Interviewer: How does a small helical protein grip a surface where exposed leucines and aromatic rings lie beside positively charged side chains? That is the problem at this site on a DUF4397 domain-containing protein from Micromonospora.

The target sequence is: MPTITVRRALDAGGLLRRIKVEIDGQVVARLKRGAVQSVDVAPGRHKVRAHLDWQSSAPVEVYLAGTETIALEAAIAERSMASTATFLRPESGLDLQVV

The starting minibinder, 94 residues long, is: DELTERGSVKAEYYRASQAIQSGLPIPEDILAHPEDEEAREEFLRLGEVAVEQILEVNRRLYRAARSPAVKRVLIRVARDFLEDARELRERILQ

The two are predicted to dock like this:
């Protein structure tokens, strides 16, 4: 089965916190700093999001076939400490990227 | 309006809580050196102060918020925060 690996960077903004990772609307992991978790998924398209409280990342869509592995990294964005305007957008405060 | 209040509360809470948390020693460094009891005790002390400070930010925002929906979110955020903080404290005490 294909696998999505989700990990959390060694970010500084949420030392006490866990980032929730959803795949296709289902929470699959709660990641403290530096944590890694692998999730088996069906072949095809998947949408991945990171959440913390009322904050979320932009969604990342991935396509997986066969036994592919794709890794994503979530982090608390440093820009959220520098700009109040960032929080007026729906997808602010958290980064999520294919690595 | 309610959307503007929600955005303002979100921004202030995240900015303040992230700043307070960033003042702590790195938890992974504490966990990697269990033999350093002095560093662990200092982290727990600073962590307790940080938790109190973040809860006070949450309470201040709660009292100032006009929207019941924003007040309910602030209660949920405080509860989720305490759960995360307790879990980390337990790991450090192991």
């Amino acid at each position: 089965m294909p696998t999505i690996t989700v990990r959390r960077a060694l970010d500084a903004g949420g030392l006490l916190r866990r980032i929730k990772v959803e795949i296709d609307g289902q929470v699959v992991a709660r990641l403290k700093r530096g944590a890694v978790q692998s999730v088996d998924v069906a072949p095809g398209r998947h949408k991945v999001r990171a959440h913390l409280d009322w904050q979320s990342s932009a969604p990342v869509e991935v396509y997986l076939a066969g036994t592919e592995t794709i890794a994503l990294e979530a982090a608390i964005a440093e820009r959220s400490m520098a700009s109040t305007a960032t929080f007026l957008r729906p997808e602010s405060g958290l980064d999520l990227q294919v690595v | 309006d309610e959307l503007t209040e929600r955005g303002s509360v979100k921004a202030e809470y995240y900015r303040a809580s992230q700043a307070i948390q960033s003042g702590l020693p790195i938890p992974e460094d504490i966990l990697a050196h269990p033999e350093d009891e002095e560093a662990r005790e200092e982290f727990l002390r600073l962590g307790e102060v940080a938790v109190e400070q973040i809860l006070e930010v949450n309470r201040r925002l709660y009292r100032a918020a006009r929207s019941p929906a924003v007040k309910r979110v602030l209660i949920r955020v405080a509860r989720d925060f305490l759960e995360d903080a307790r879990e980390l404290r337990e790991r450090i005490l192991q």

Designer: It has to cover the greasy groups while leaving the charged ones with partners or water, and it meets them mainly with helices 1 and 4. Every structure and outcome here is a computed prediction, and none is a laboratory measurement.

Interviewer: What happens with Y14W/V77Y, in binder helices 1 and 4?

Designer: That design is expected to be a much weaker binder than the start. Originally, Y14 lies against target L52, Q55 and F87 and hydrogen-bonds to the L52 backbone, while V77 meets target D53 and W54. With both enlarged, no reliable complex is predicted. Crowding is plausible, but this pair alone cannot show which substitution is responsible.

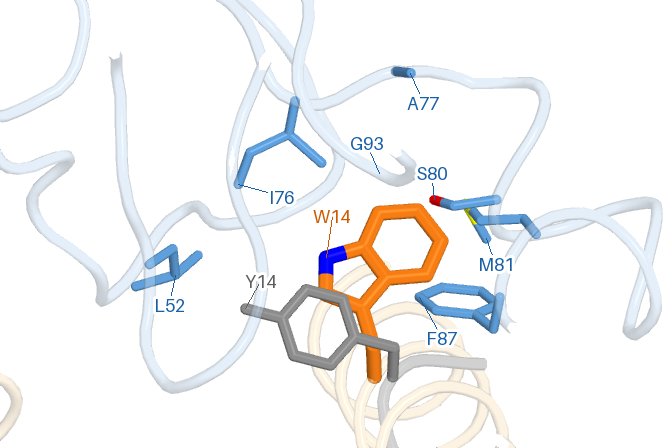
Y14W overlaid on the earlier pose near target L52, I76 and F87, with the old side chain gray, the new one orange and target residues blue. Here and below, any dashes link polar atoms that lie close in one sampled model; the discussion ignores those that don't recur across predictions.

Interviewer: And E28Y, in helix 2?

Designer: A much weaker binder is expected. Binder E28 forms a salt bridge with target R33. Tyrosine can lie against an arginine but cannot offset its charge, which may be why the binder's placement becomes uncertain.

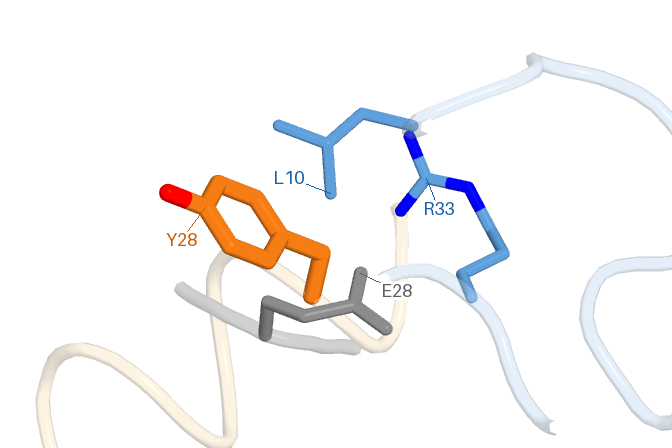
E28Y beside target L10 and R33.

Interviewer: What about D84N, in helix 4?

Designer: Predicted binding is far weaker. Binder D84 rests against target R17 and R18, pairing with the charge of R17 and hydrogen-bonding to the R18 backbone. Asparagine has nearly the same shape, yet no dependable arrangement emerges, suggesting that the negative charge matters.

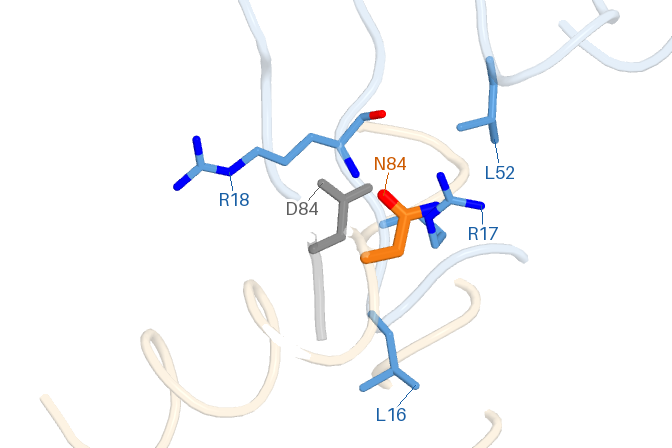
D84N overlaid on the earlier pose near target L16, R17 and R18.

Interviewer: How does the combination E28P/D84N fare?

Designer: It too is expected to be a much weaker binder. The acids facing target R33 and R17 are both gone, and the complex is poorly defined. Proline might also disturb helix 2, though D84N already causes a large loss alone.

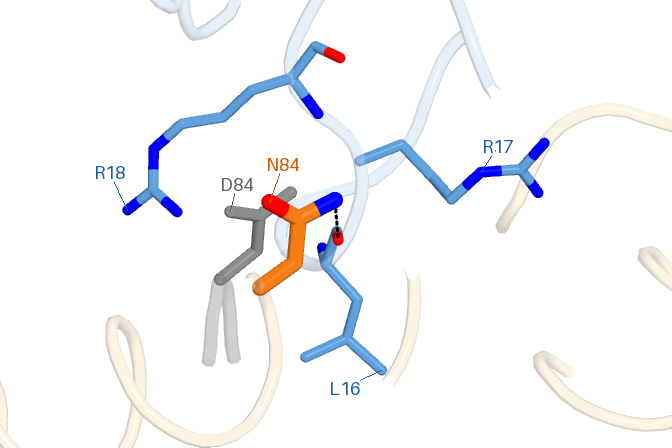
The D84N substitution of this pair, with target L16, R17 and R18.

Interviewer: And E28V by itself?

Designer: The expectation is again a far weaker binder, so the start remains the running best. Valine is short and uncharged, and the binder finds no settled position. As with tyrosine, losing the salt bridge to target R33 is the likely cause.

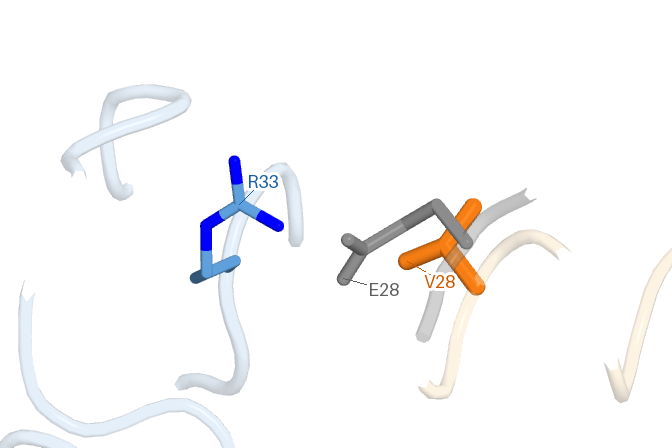
E28V beside target R33.

Interviewer: What does Y14W do alone?

Designer: This design is expected to be a much stronger binder, and it becomes the running best. W14 keeps the contacts with target L52, Q55 and F87, reaches target I76, and hydrogen-bonds to the target backbone at S80 instead of L52. The larger ring seems to fill this hydrophobic patch better. Elsewhere, binder Q18 gains a hydrogen bond to the target G14 backbone, and binder D80 a salt bridge with target K20. This points to V77Y as the trouble in the earlier pair.

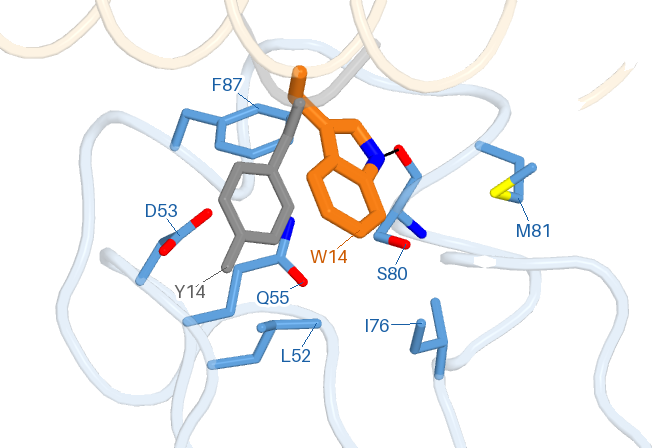
Y14W among target L52, Q55, I76, S80 and F87.

Interviewer: With W14 carried forward, what comes of E83R in helix 4?

Designer: It is predicted to bind much more weakly. In the running best, binder E83 forms a salt bridge with target R18, whereas arginine finds no lasting partner. The binder shifts, losing the hydrogen bonds from its K10 and W14 to the target backbone, and its A11 leaves target T84. Repulsion from the target's arginines could be the cause.

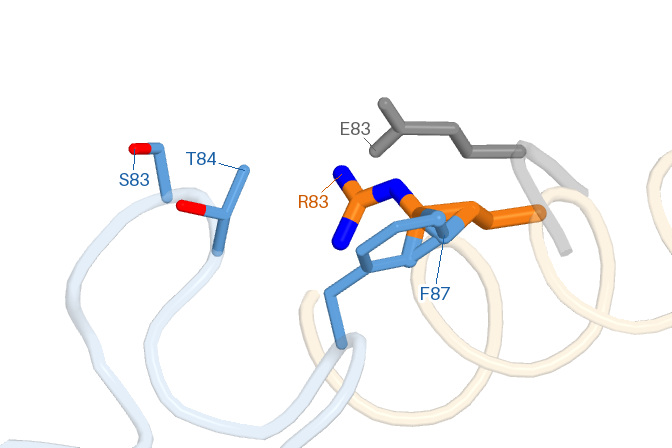
E83R with the old binder overlaid on the new pose, showing target S83, T84 and F87.

Interviewer: What about K10V, in helix 1?

Designer: Expect a much weaker binder. Binder K10 lies along target W54 and F87 and hydrogen-bonds to the F87 backbone. Lysine offers a long hydrocarbon stem with a polar tip. Valine lacks both the reach and the tip, and suits helices less well, any of which may explain why no convincing complex appears.

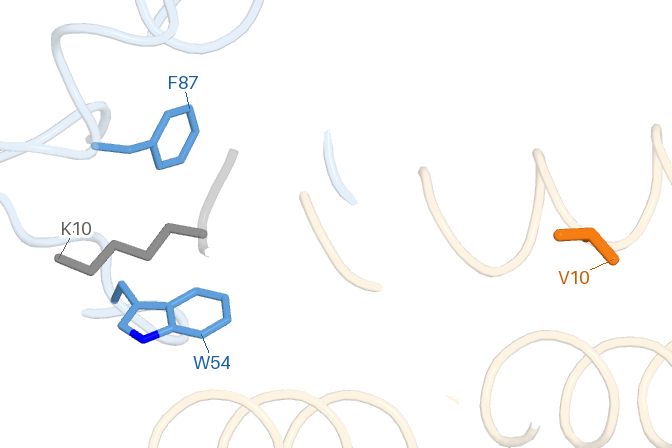
K10V overlaid on the earlier pose beside target W54 and F87.

Interviewer: How about L74I/F81Q, both in helix 4?

Designer: That pair is expected to make a far weaker binder. I74 still touches target W54, as leucine does. Binder F81 covers target L16 and R17, but glutamine keeps only R17. Binder K10 and A11 also lose their hold on target F87 and T84, respectively, although binder E87 gains a salt bridge with target R18. Uncovering L16 is a plausible cost, but L74I may contribute.

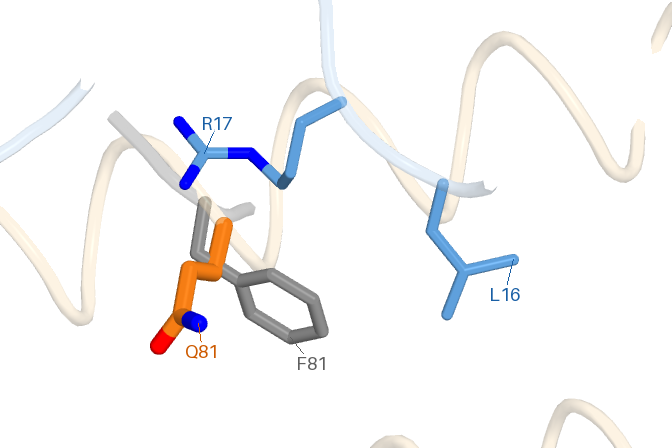
F81Q beside target L16 and R17.

Interviewer: And R15K/F81A, in helices 1 and 4?

Designer: Much weaker binding is predicted here too. Binder R15 only grazes target T84, and lysine makes no persistent contact. A81 retains target R17 but loses L16, and binder W14 loses its hydrogen bond to target S80. Both replacements of F81 give up L16, which suggests the ring matters, though neither is tested alone.

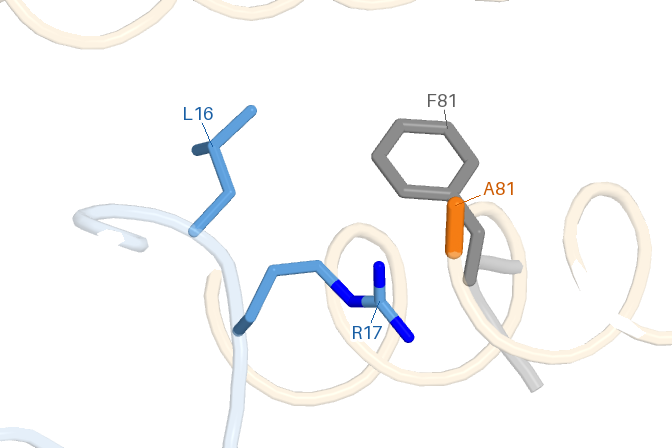
F81A beside target L16 and R17.

Interviewer: What does V77K do in helix 4?

Designer: It is expected to yield a much weaker binder. Binder V77 fits against target D53 and W54. Lysine might in principle pair with that aspartate, but no trustworthy placement results. Together with the tyrosine variant, this suggests a spot suited to a compact, nonpolar side chain.

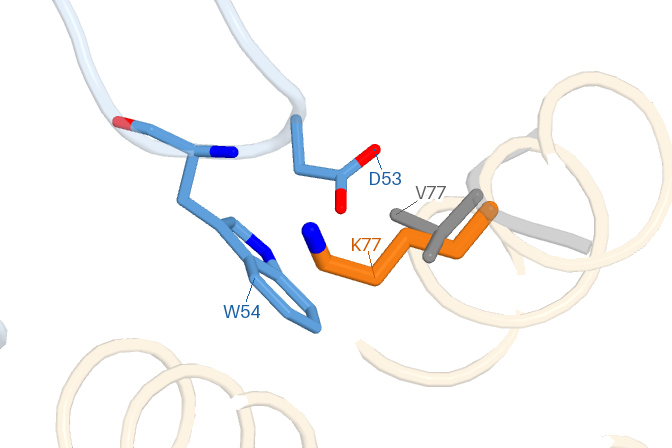
V77K overlaid on the earlier pose near target D53 and W54.

Interviewer: What of Y13F/W14Q, neighbours in helix 1?

Designer: The prediction is a far weaker binder, with no clearly defined complex. In the running best, Y13 leans on target W54, while W14 spans target L52, Q55, I76 and F87. Phenylalanine removes only a hydroxyl, whereas glutamine gives up the whole ring system, so W14Q is the likelier cause, although the pair does not separate them.

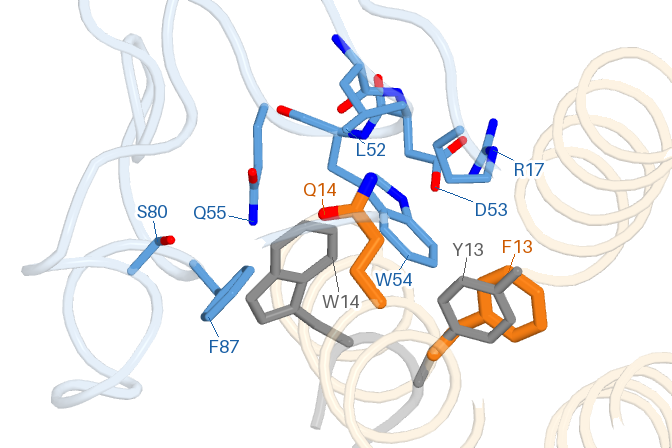
Y13F/W14Q overlaid on the earlier pose among target L52, W54, Q55 and F87.

Interviewer: And E83D?

Designer: Expected binding is about the same, and the running best keeps E83. The shorter aspartate only brushes target R18, giving up the salt bridge. Binder V9 loses contact with target W54, binder W14 with target Q55, and binder K10 loses its backbone hydrogen bond. Those losses apparently cost little, so the harm from E83R probably comes from adding arginine more than from removing the bridge.

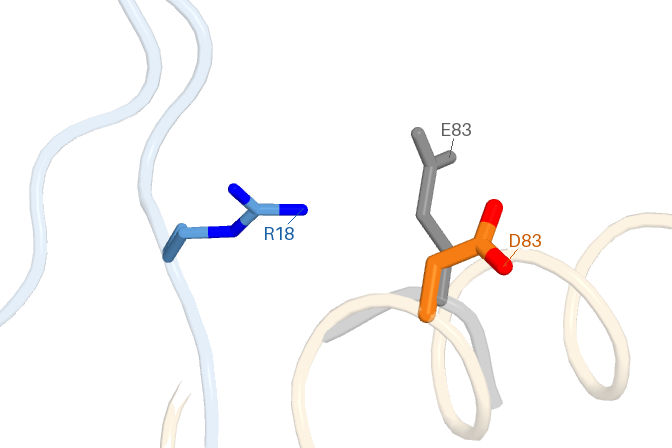
E83D beside target R18.

Interviewer: What happens with F43M, in helix 3?

Designer: That design is expected to be a much weaker binder, and its position on the target is uncertain. Binder F43 makes only glancing contact with target L16, so the contacts do not explain the size of the loss. The ring may support the binder's own fold.

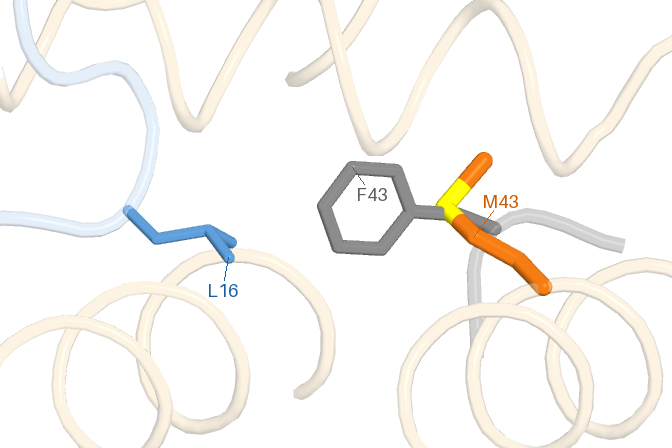
F43M overlaid on the earlier pose near target L16.

Interviewer: How does Q21E/V73L, in helices 1 and 4, turn out?

Designer: A stronger binder is expected, and both substitutions join the running best. Binder Q21 touches target G14 and L16 and hydrogen-bonds to the backbone of L15 and L16. E21 bonds to the backbone of target G14 and L15 instead, and lies against that loop from G14 through L16. L73, like valine, contacts target W54. A carboxylate may suit the loop's backbone amides, and leucine may cover the tryptophan better, but neither can be credited alone. The contacts of binder V9, K10 and W14 that disappear with E83D disappear here as well.

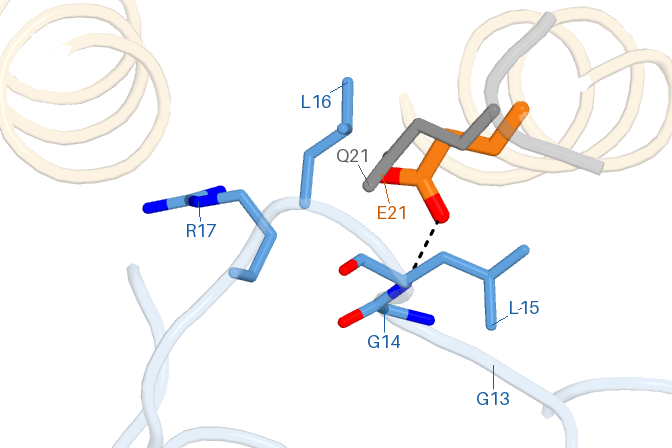
Q21E beside target G13, G14, L15, L16 and R17.

Interviewer: On that background, what does L24P do in the loop after helix 1?

Designer: It is predicted to make a much weaker binder, so leucine stays. Binder L24 nestles against target L16, and with proline no reliable docking is found. Proline has less reach and restricts the backbone, so it may both remove that contact and reshape the loop.

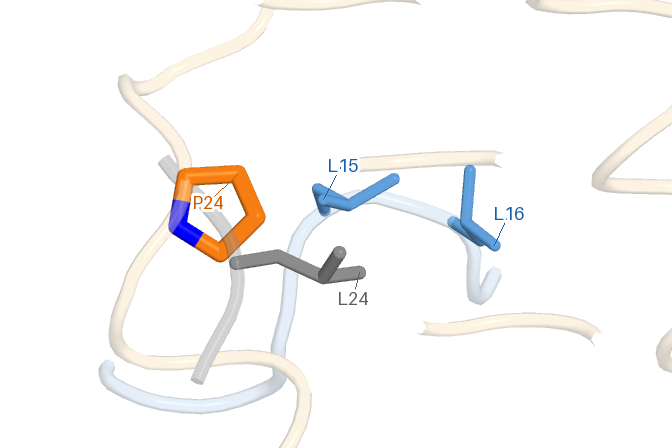
L24P beside target L15 and L16.

Interviewer: Which design comes out best overall?

Designer: The one carrying Y14W/Q21E/V73L. It is expected to be a much stronger binder than the start, and its interface is predicted with confidence.

Its sequence is: DELTERGSVKAEYWRASQAIESGLPIPEDILAHPEDEEAREEFLRLGEVAVEQILEVNRRLYRAARSPAVKRLLIRVARDFLEDARELRERILQ

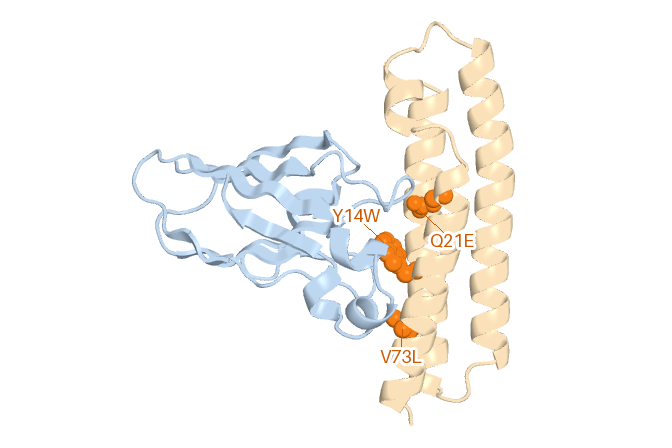
The whole final complex, with the target pale blue, the binder pale orange and the Y14W/Q21E/V73L side chains as orange spheres.

Interviewer: So what does this target want from a binder?

Designer: The predictions favor hydrophobic cover with acids alongside. Tryptophan at binder position 14 is the clearest gain, lying against target L52, I76, M81 and F87 in the final complex. Around target W54, the favored binder has a long K10, an aromatic Y13, a nonpolar L73 and a compact V77. Binder L24 and F81 cover target L16, while binder E21, favored together with L73, accepts hydrogen bonds from that loop's backbone. Acids at binder positions 28 and 84 pair with target R33 and with target R17 and R18, respectively.

The predictions disfavor neutralizing those two acids, or placing arginine at binder position 83, where either acid serves. They also argue against a bulky or charged residue at 77, valine at 10, proline at 24, and giving up the binder's aromatic rings at 43 and probably at 14 and 81.